Nanobody variants against the TRAM domain of mouse CDK5RAP1

The target is the TRAM domain of the mouse mitochondrial tRNA methylthiotransferase CDK5RAP1. The site spans a face of beta strands and the neighbouring loops, and the binder is a nanobody (VHH) of 119 residues. All structures and outcomes here are computed predictions, untested by experiment.

Target sequence: KTSVGCSQLVLVEGFSKRSTTDLCGRNDANLKVIFPDAEVEDITNPGLKVRAQPGDYVLVKITSASSQTLKGHILC

Starting design: QLQLVETGGGLVKPGGSLRLSCVVSGFTVYNYAMAWVRQAPGKELEWVSSINARRGITYYEDSVKGRFTISTDNAKNTLYLQMSSLKPEDTAVYYCARYSEGRFSLAYWGQGTQVTVSS

Predicted structure:
């Protein structure tokens, strides 16, 4: 899809049902977005790491897309 | 009490330039990471750029690198986005946003300013 290579704002919902190491959320078009549950650099406090949590609005760079699901990784 | 107000949008021809401003109140722009996020008609929100002014760190989405510059003026408590070499695909509402304290969640948003790049 045209979204690959672009970042998107994602509301984090929790862990993916299909992968215990991935988080799931939704973009503002309500498409599912899957991304690794990883520590990332905290831009608000550089030098420290954070993990996304349910209820967070995070930025995800899209690396692949299917008809109903986007995949990517969290930007720092 | 917290407010973020974007201004500076408008109609510009391809190749032109605009500077967007985001005047904030209720916090100091120097002490919080800030971002610009845009939304083209009928499309999803797209991150454009982020800044941590205190640490001197900036990040840019790949398609705007070299064309857009994020900055702050701490005396005016204002965040800027200098846009140059504008293209029709830059047409969008541009939002100023602040990250949450202690989390990289974008929790506070302005109302947006419209940028239209058209012949």

Numbering is sequential along each chain and follows no antibody scheme. The target's strands present Ser7, Leu9, Asp56, Tyr57, Leu59 and Lys61, while its loops supply Asp28, the stretch from Val40 to Pro46, Val50, Leu75 and Cys76. The starting design, which is the first lead, meets the strands with its framework and CDR3, and all three CDRs reach the Val40 to Pro46 loop.

Trial 1 makes R103N in CDR3, where the binder's arginine forms a salt bridge with target Asp56. R103N seems to diminish predicted affinity. The variant cannot be placed on the target with confidence, so its contacts are unknown, though losing the charge pair is a plausible cause.

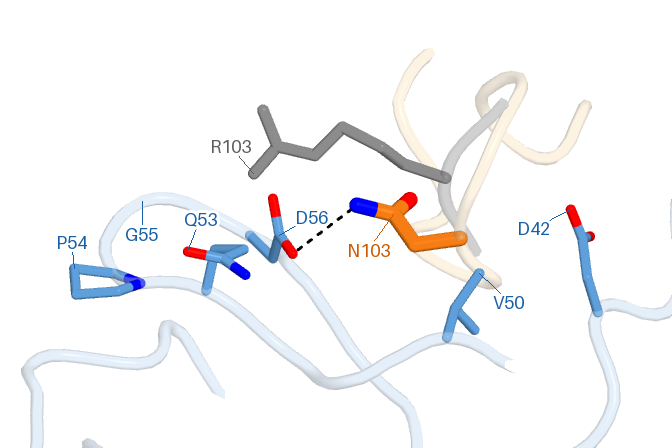
R103N near target Gln53 and Asp56, with the old side chain in gray, the new one in orange and target residues in blue. These views use one predicted model apiece and draw its polar contacts as dashes; the description keeps to bonds found in a majority of the models.

Trial 2 scores R55Y in CDR2, where the arginine rests against target Pro46 and hydrogen bonds to its backbone. The predicted verdict is a gain, and the variant becomes the current lead. Tyr55 gives up the hydrogen bond but stays against the proline. Elsewhere, binder Glu61 gains a salt bridge with target Lys61, and binder Trp47 and Tyr99 reach target Cys76, the latter by a hydrogen bond to its backbone. Removing a positive charge near a loop with acidic residues may help, as may these more distant contacts.

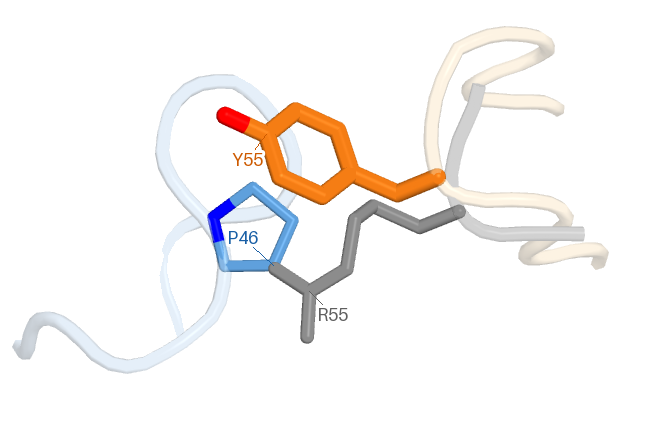
R55Y beside target Pro46.

Trial 3 makes N52S in CDR2, where the asparagine touches target Ile43 and hydrogen bonds to its backbone. In the prediction, N52S renders the binder less potent at binding the target. Ser52 only grazes Ile43. Serine can also donate a hydrogen bond, but it is probably too short to reach this one.

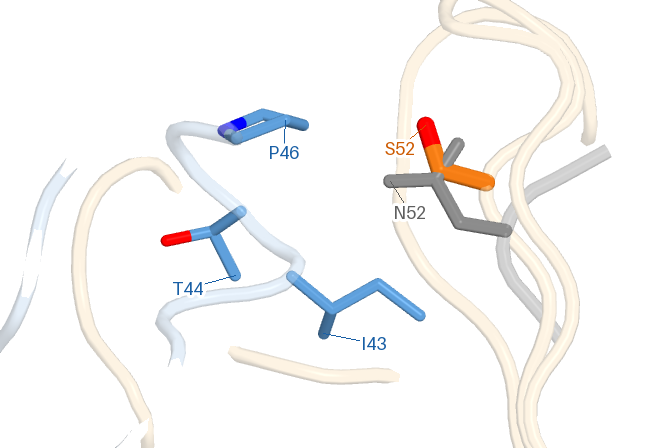
N52S with target Ile43, Thr44 and Pro46.

Trial 4 makes S105H in CDR3, where the serine lies against target Asp56 and hydrogen bonds to the backbone of target Tyr57. If S105H is introduced, binding is expected to be impaired. His105 merely brushes the target from Gly55 to Tyr57. Binder Val37 reaches target Leu9, but the contacts that came with R55Y disappear. The ring is likely too bulky to sit where the small hydroxyl meets the strand.

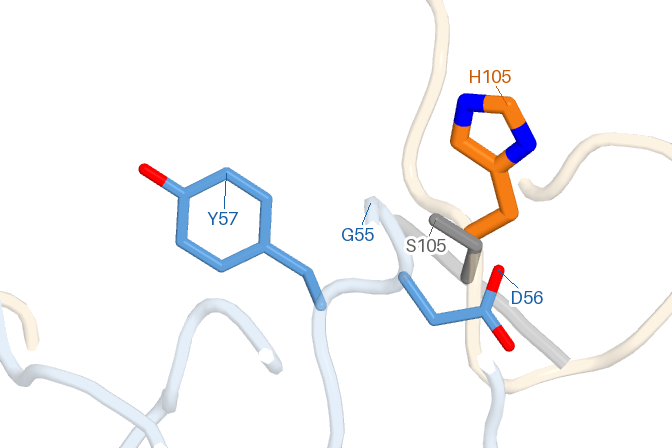
S105H with target Gly55, Asp56 and Tyr57.

Trial 5 makes S105D, replacing the same serine beside target Asp56 and Tyr57. S105D seems to lower modelled affinity. Asp105 touches both residues and keeps the hydrogen bond, but it brings a negative charge close to Asp56. A few contacts shift elsewhere, yet repulsion between the carboxylates is the simplest explanation.

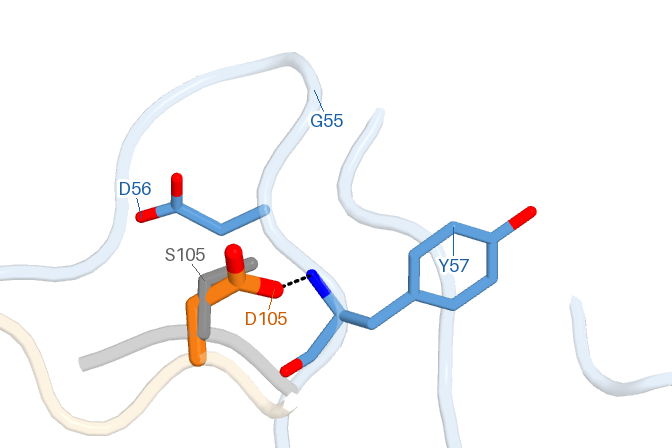
S105D with target Gly55, Asp56 and Tyr57.

Trial 6 scores F104L in CDR3, where the phenylalanine covers a hydrophobic patch of target Val40, Ile43, Val50, Val58, Ile74, Leu75 and Cys76. The computed verdict is about neutral, and the current lead keeps Phe104. Leu104 reaches only Val40, Val50 and Ile74, while the backbone of binder Gly102 gains a hydrogen bond to target Thr44. Either the ring's wider coverage adds little or the new bond offsets its loss.

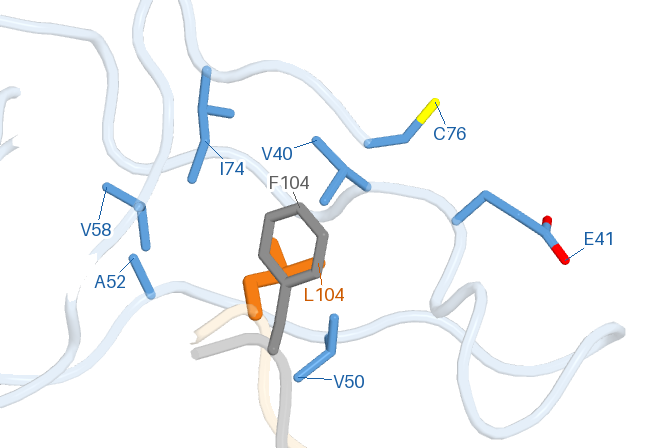
F104L among target Val40, Val50, Val58 and Ile74.

Trial 7 makes L106H in CDR3, where the leucine sits against target Leu9 and Leu59 and pairs backbone to backbone with target Tyr57. L106H is predicted to render the nanobody a less potent binder. His106 keeps these contacts and adds a hydrogen bond to the Tyr57 backbone, while binder Tyr99 loses its bond to target Cys76. Burying a polar ring against leucines probably costs more than the added bond returns.

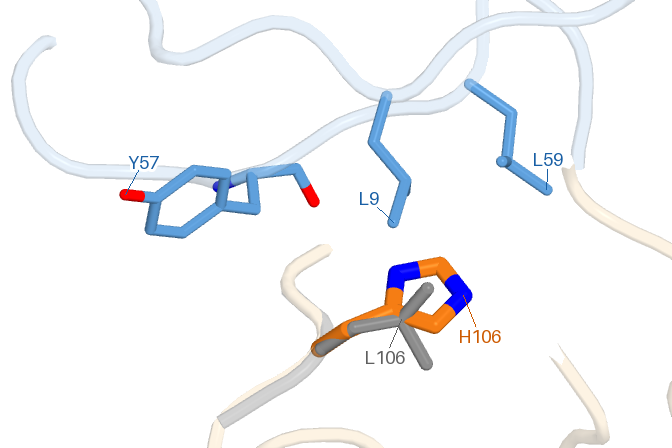
L106H with target Leu9, Tyr57 and Leu59.

Trial 8 makes F104N, replacing the phenylalanine on the hydrophobic patch around target Val40 and Val50. If F104N is introduced, the predicted verdict for binding is improvement, and the mutation joins Tyr55 in the current lead. Asn104 hydrogen bonds to the backbone of target Glu41 and Ile43 and touches Asp42, Ile43 and Val50. Binder Trp47 and Glu61 gain hydrogen bonds to target Ser7, and binder Gly102 to target Thr44, while binder Trp47 and Tyr99 let go of target Cys76. The amide likely satisfies backbone groups in the loop that neither phenylalanine nor leucine can bond with.

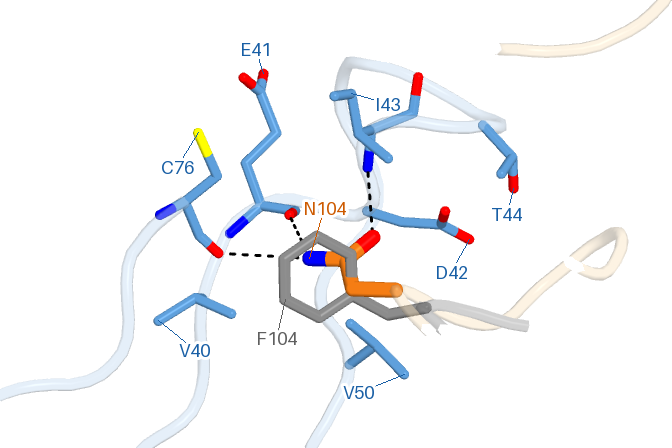
F104N with target Glu41, Asp42, Ile43 and Val50.

Trial 9 makes N52W, at the CDR2 asparagine that bonds to the backbone of target Ile43. N52W seems to diminish predicted affinity sharply. Trp52 spreads along the target from Ile43 to Pro46 without that bond, and binder Ala33 loses touch with target Thr44. Taken with N52S, this suggests that a well-placed polar group matters more here than contact area.

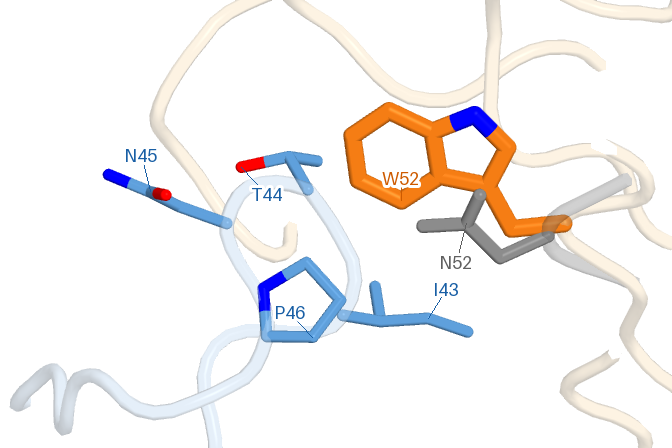
N52W along target Ile43, Thr44, Asn45 and Pro46.

Trial 10 scores Y55D, at the CDR2 tyrosine that leans on target Pro46. The modelled verdict is a gain, so the current lead now carries Asp55 and Asn104. Asp55 still touches the proline, and the new bonds come from its neighbours: binder Asn52 and Arg54 both hydrogen bond to the backbone of target Thr44, and Arg54 also to target Asn45. Binder Ala33 and Gly102 lose their contacts with Thr44. The aspartate may help orient Arg54, and the progression from arginine through tyrosine to aspartate also fits a preference for less positive charge here.

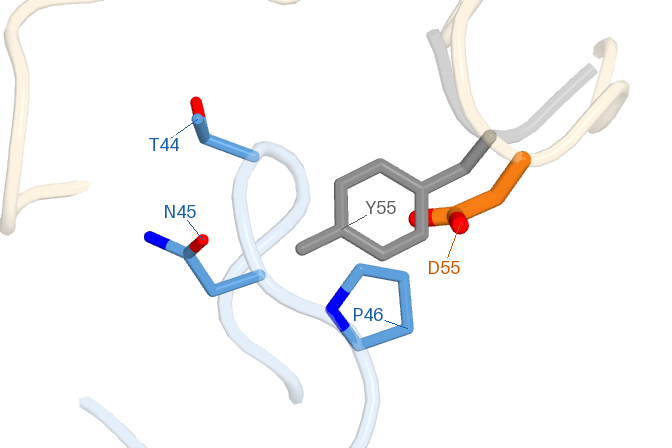
Y55D near target Thr44, Asn45 and Pro46.

Trial 11 makes R54Y in CDR2, replacing the arginine that now bonds to target Thr44 and Asn45. As modelled, R54Y renders the binder far less potent at binding the target. Tyr54 hardly reaches Thr44, binder Asn52 loses its hydrogen bonds to the loop, and binder Asp55 leaves target Pro46. These CDR2 residues appear to work as a unit.

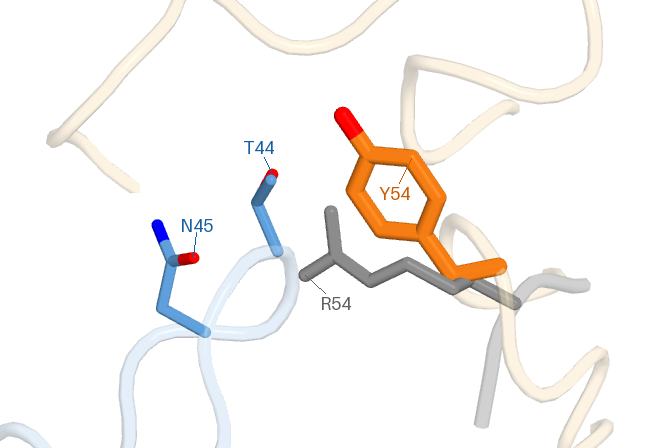
R54Y beside target Thr44 and Asn45.

Trial 12 makes N104A, where the asparagine bonds to the backbone of target Glu41 and Ile43 and touches Asp42, Ile43, Val50 and Cys76. If N104A is introduced, the expected verdict for binding is severe impairment. Ala104 makes only glancing contacts around the hydrophobic patch. Binder Ala33 picks up target Thr44, but binder Arg54 and Asp55 lose their hold on the loop. Small size alone is apparently not enough, and the amide may also steady the loop for CDR2.

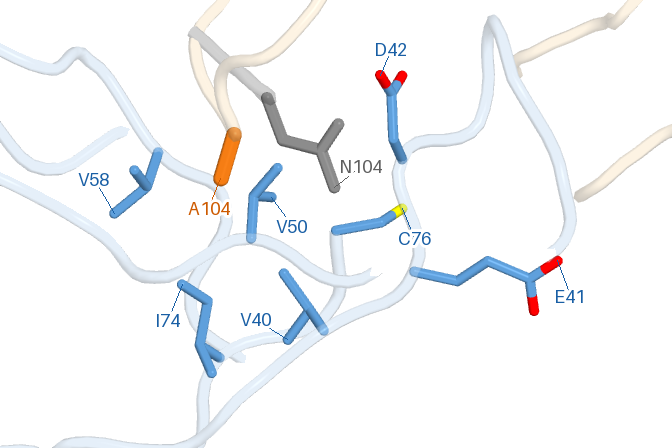
N104A with target Val40, Glu41, Asp42 and Val50.

Trial 13 makes N104F, exchanging the same loop-bound asparagine for the starting residue. N104F seems to reduce computed affinity greatly. Phe104 returns to target Val40, Val50, Val58, Ile74 and Cys76 without the hydrogen bonds, and the binder's framework loses contacts with target Asp28 and Ala29. The gap is larger than in trial 8, which hints that Asn104 is worth more once Asp55 is present.

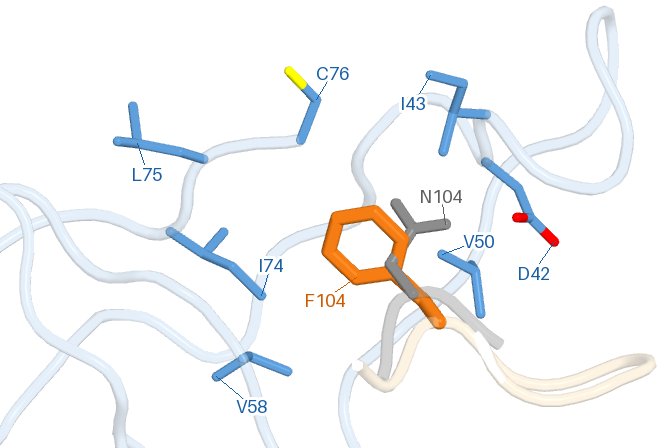
N104F among target Ile43, Val50, Val58, Ile74 and Cys76.

Trial 14 scores Y59S in CDR2, where the tyrosine lies against target Ile43 and Cys76. The predicted verdict is a loss. Ser59 makes no lasting contact with the target, and binder Asn104 no longer touches Cys76. The ring probably fills a space that serine cannot span.

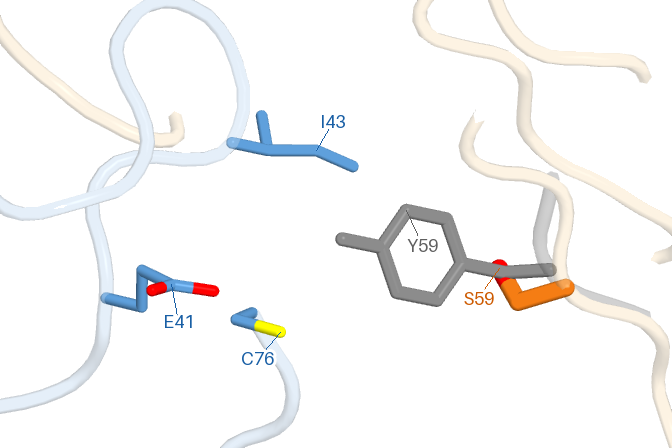
Y59S with target Glu41, Ile43 and Cys76.

Trial 15 makes A33H in CDR1, where the alanine touches target Ile43. A33H is predicted to render the nanobody a much weaker binder. No reliable arrangement of the complex emerges, so contacts cannot explain the result. There may simply be no room for a ring so close to the loop.

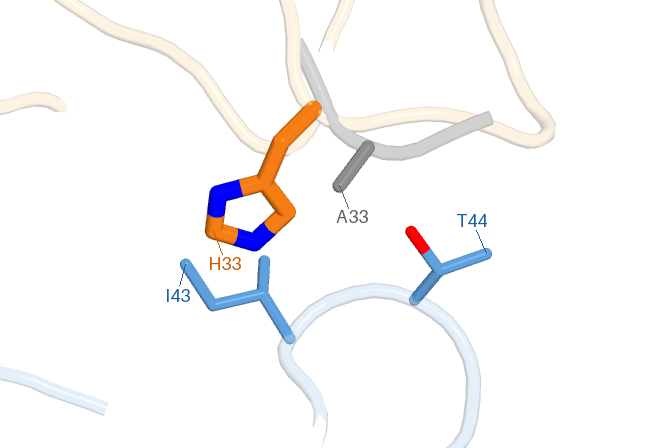
A33H beside target Ile43 and Thr44.

Trial 16 makes L106Y, at the CDR3 leucine that meets target Leu9 and Leu59 and pairs with the backbone of target Tyr57. If L106Y is introduced, binding is expected to suffer badly. The variant's position on the target is uncertain. Together with L106H, the result suggests that this hydrophobic spot is poorly suited to rings bearing polar groups.

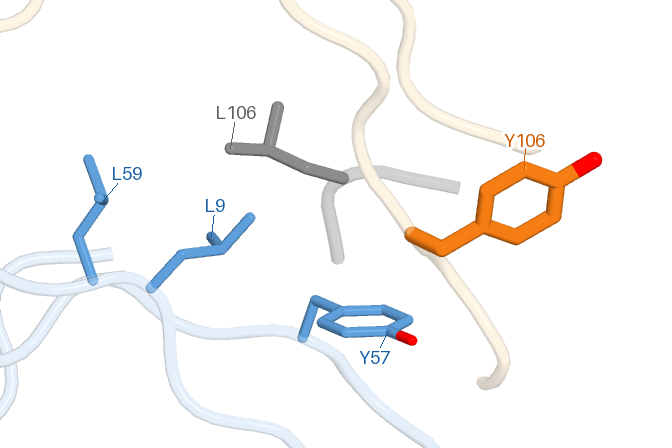
L106Y with target Leu9, Tyr57 and Leu59.

Trial 17 makes Y99K in CDR3, where the tyrosine rests on target Ile43. Y99K seems to diminish predicted affinity steeply. Again there is no dependable complex to inspect. One possibility is that lysine removes an aromatic surface and leaves a charge buried beside the isoleucine.

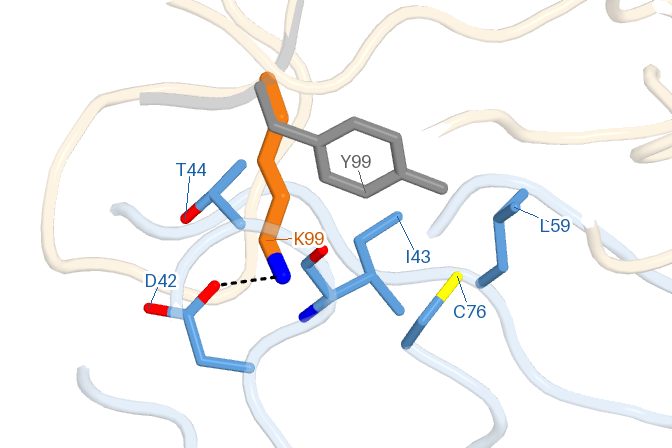
Y99K near target Asp42, Ile43, Thr44 and Cys76.

The best design overall is the lead from trial 10, which differs from the start by R55D/F104N. It ranks far above the starting design in predicted binding, and its interface is modelled with confidence.

Final design: QLQLVETGGGLVKPGGSLRLSCVVSGFTVYNYAMAWVRQAPGKELEWVSSINARDGITYYEDSVKGRFTISTDNAKNTLYLQMSSLKPEDTAVYYCARYSEGRNSLAYWGQGTQVTVSS

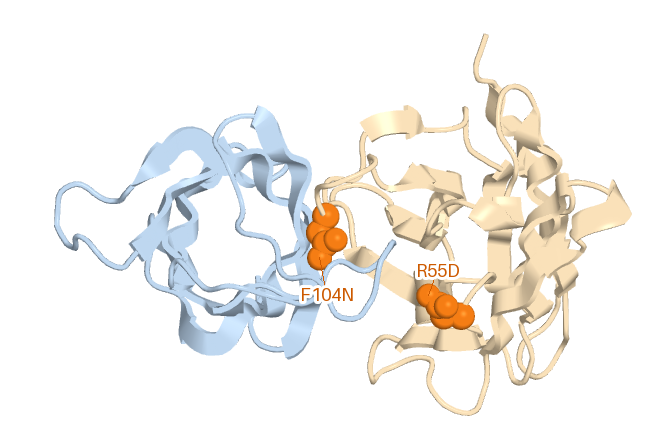
The whole final complex, with the target in pale blue, the binder in pale orange and the changed side chains, Asp55 and Asn104, as orange spheres.

The predictions favor a binder that grips the backbone of the target's Glu41 to Thr44 stretch with polar side chains. Binder Asn104, Asn52 and Arg54 do this, with aspartate the best residue tried at position 55. Asparagine is preferred at 104 even though a hydrophobic patch lies within reach. Around target Ile43, the predictions favor a small residue at binder position 33 and tyrosines at 59 and 99.

On the strands, they favor binder Arg103 opposite target Asp56, a small uncharged hydrogen bond donor at 105, and leucine at 106 against target Leu9 and Leu59. The binder's framework residues Gln39, Glu44, Leu45, Trp47, Glu61, Asp62 and Trp109 also contact the target, but no trial tests them. The predictions argue against bulky rings at binder positions 33, 52, 54, 105 and 106, against shortening the side chains at 52, 59 and 104, and against removing the positive charge at 103, adding one at 99 or placing an acid beside target Asp56.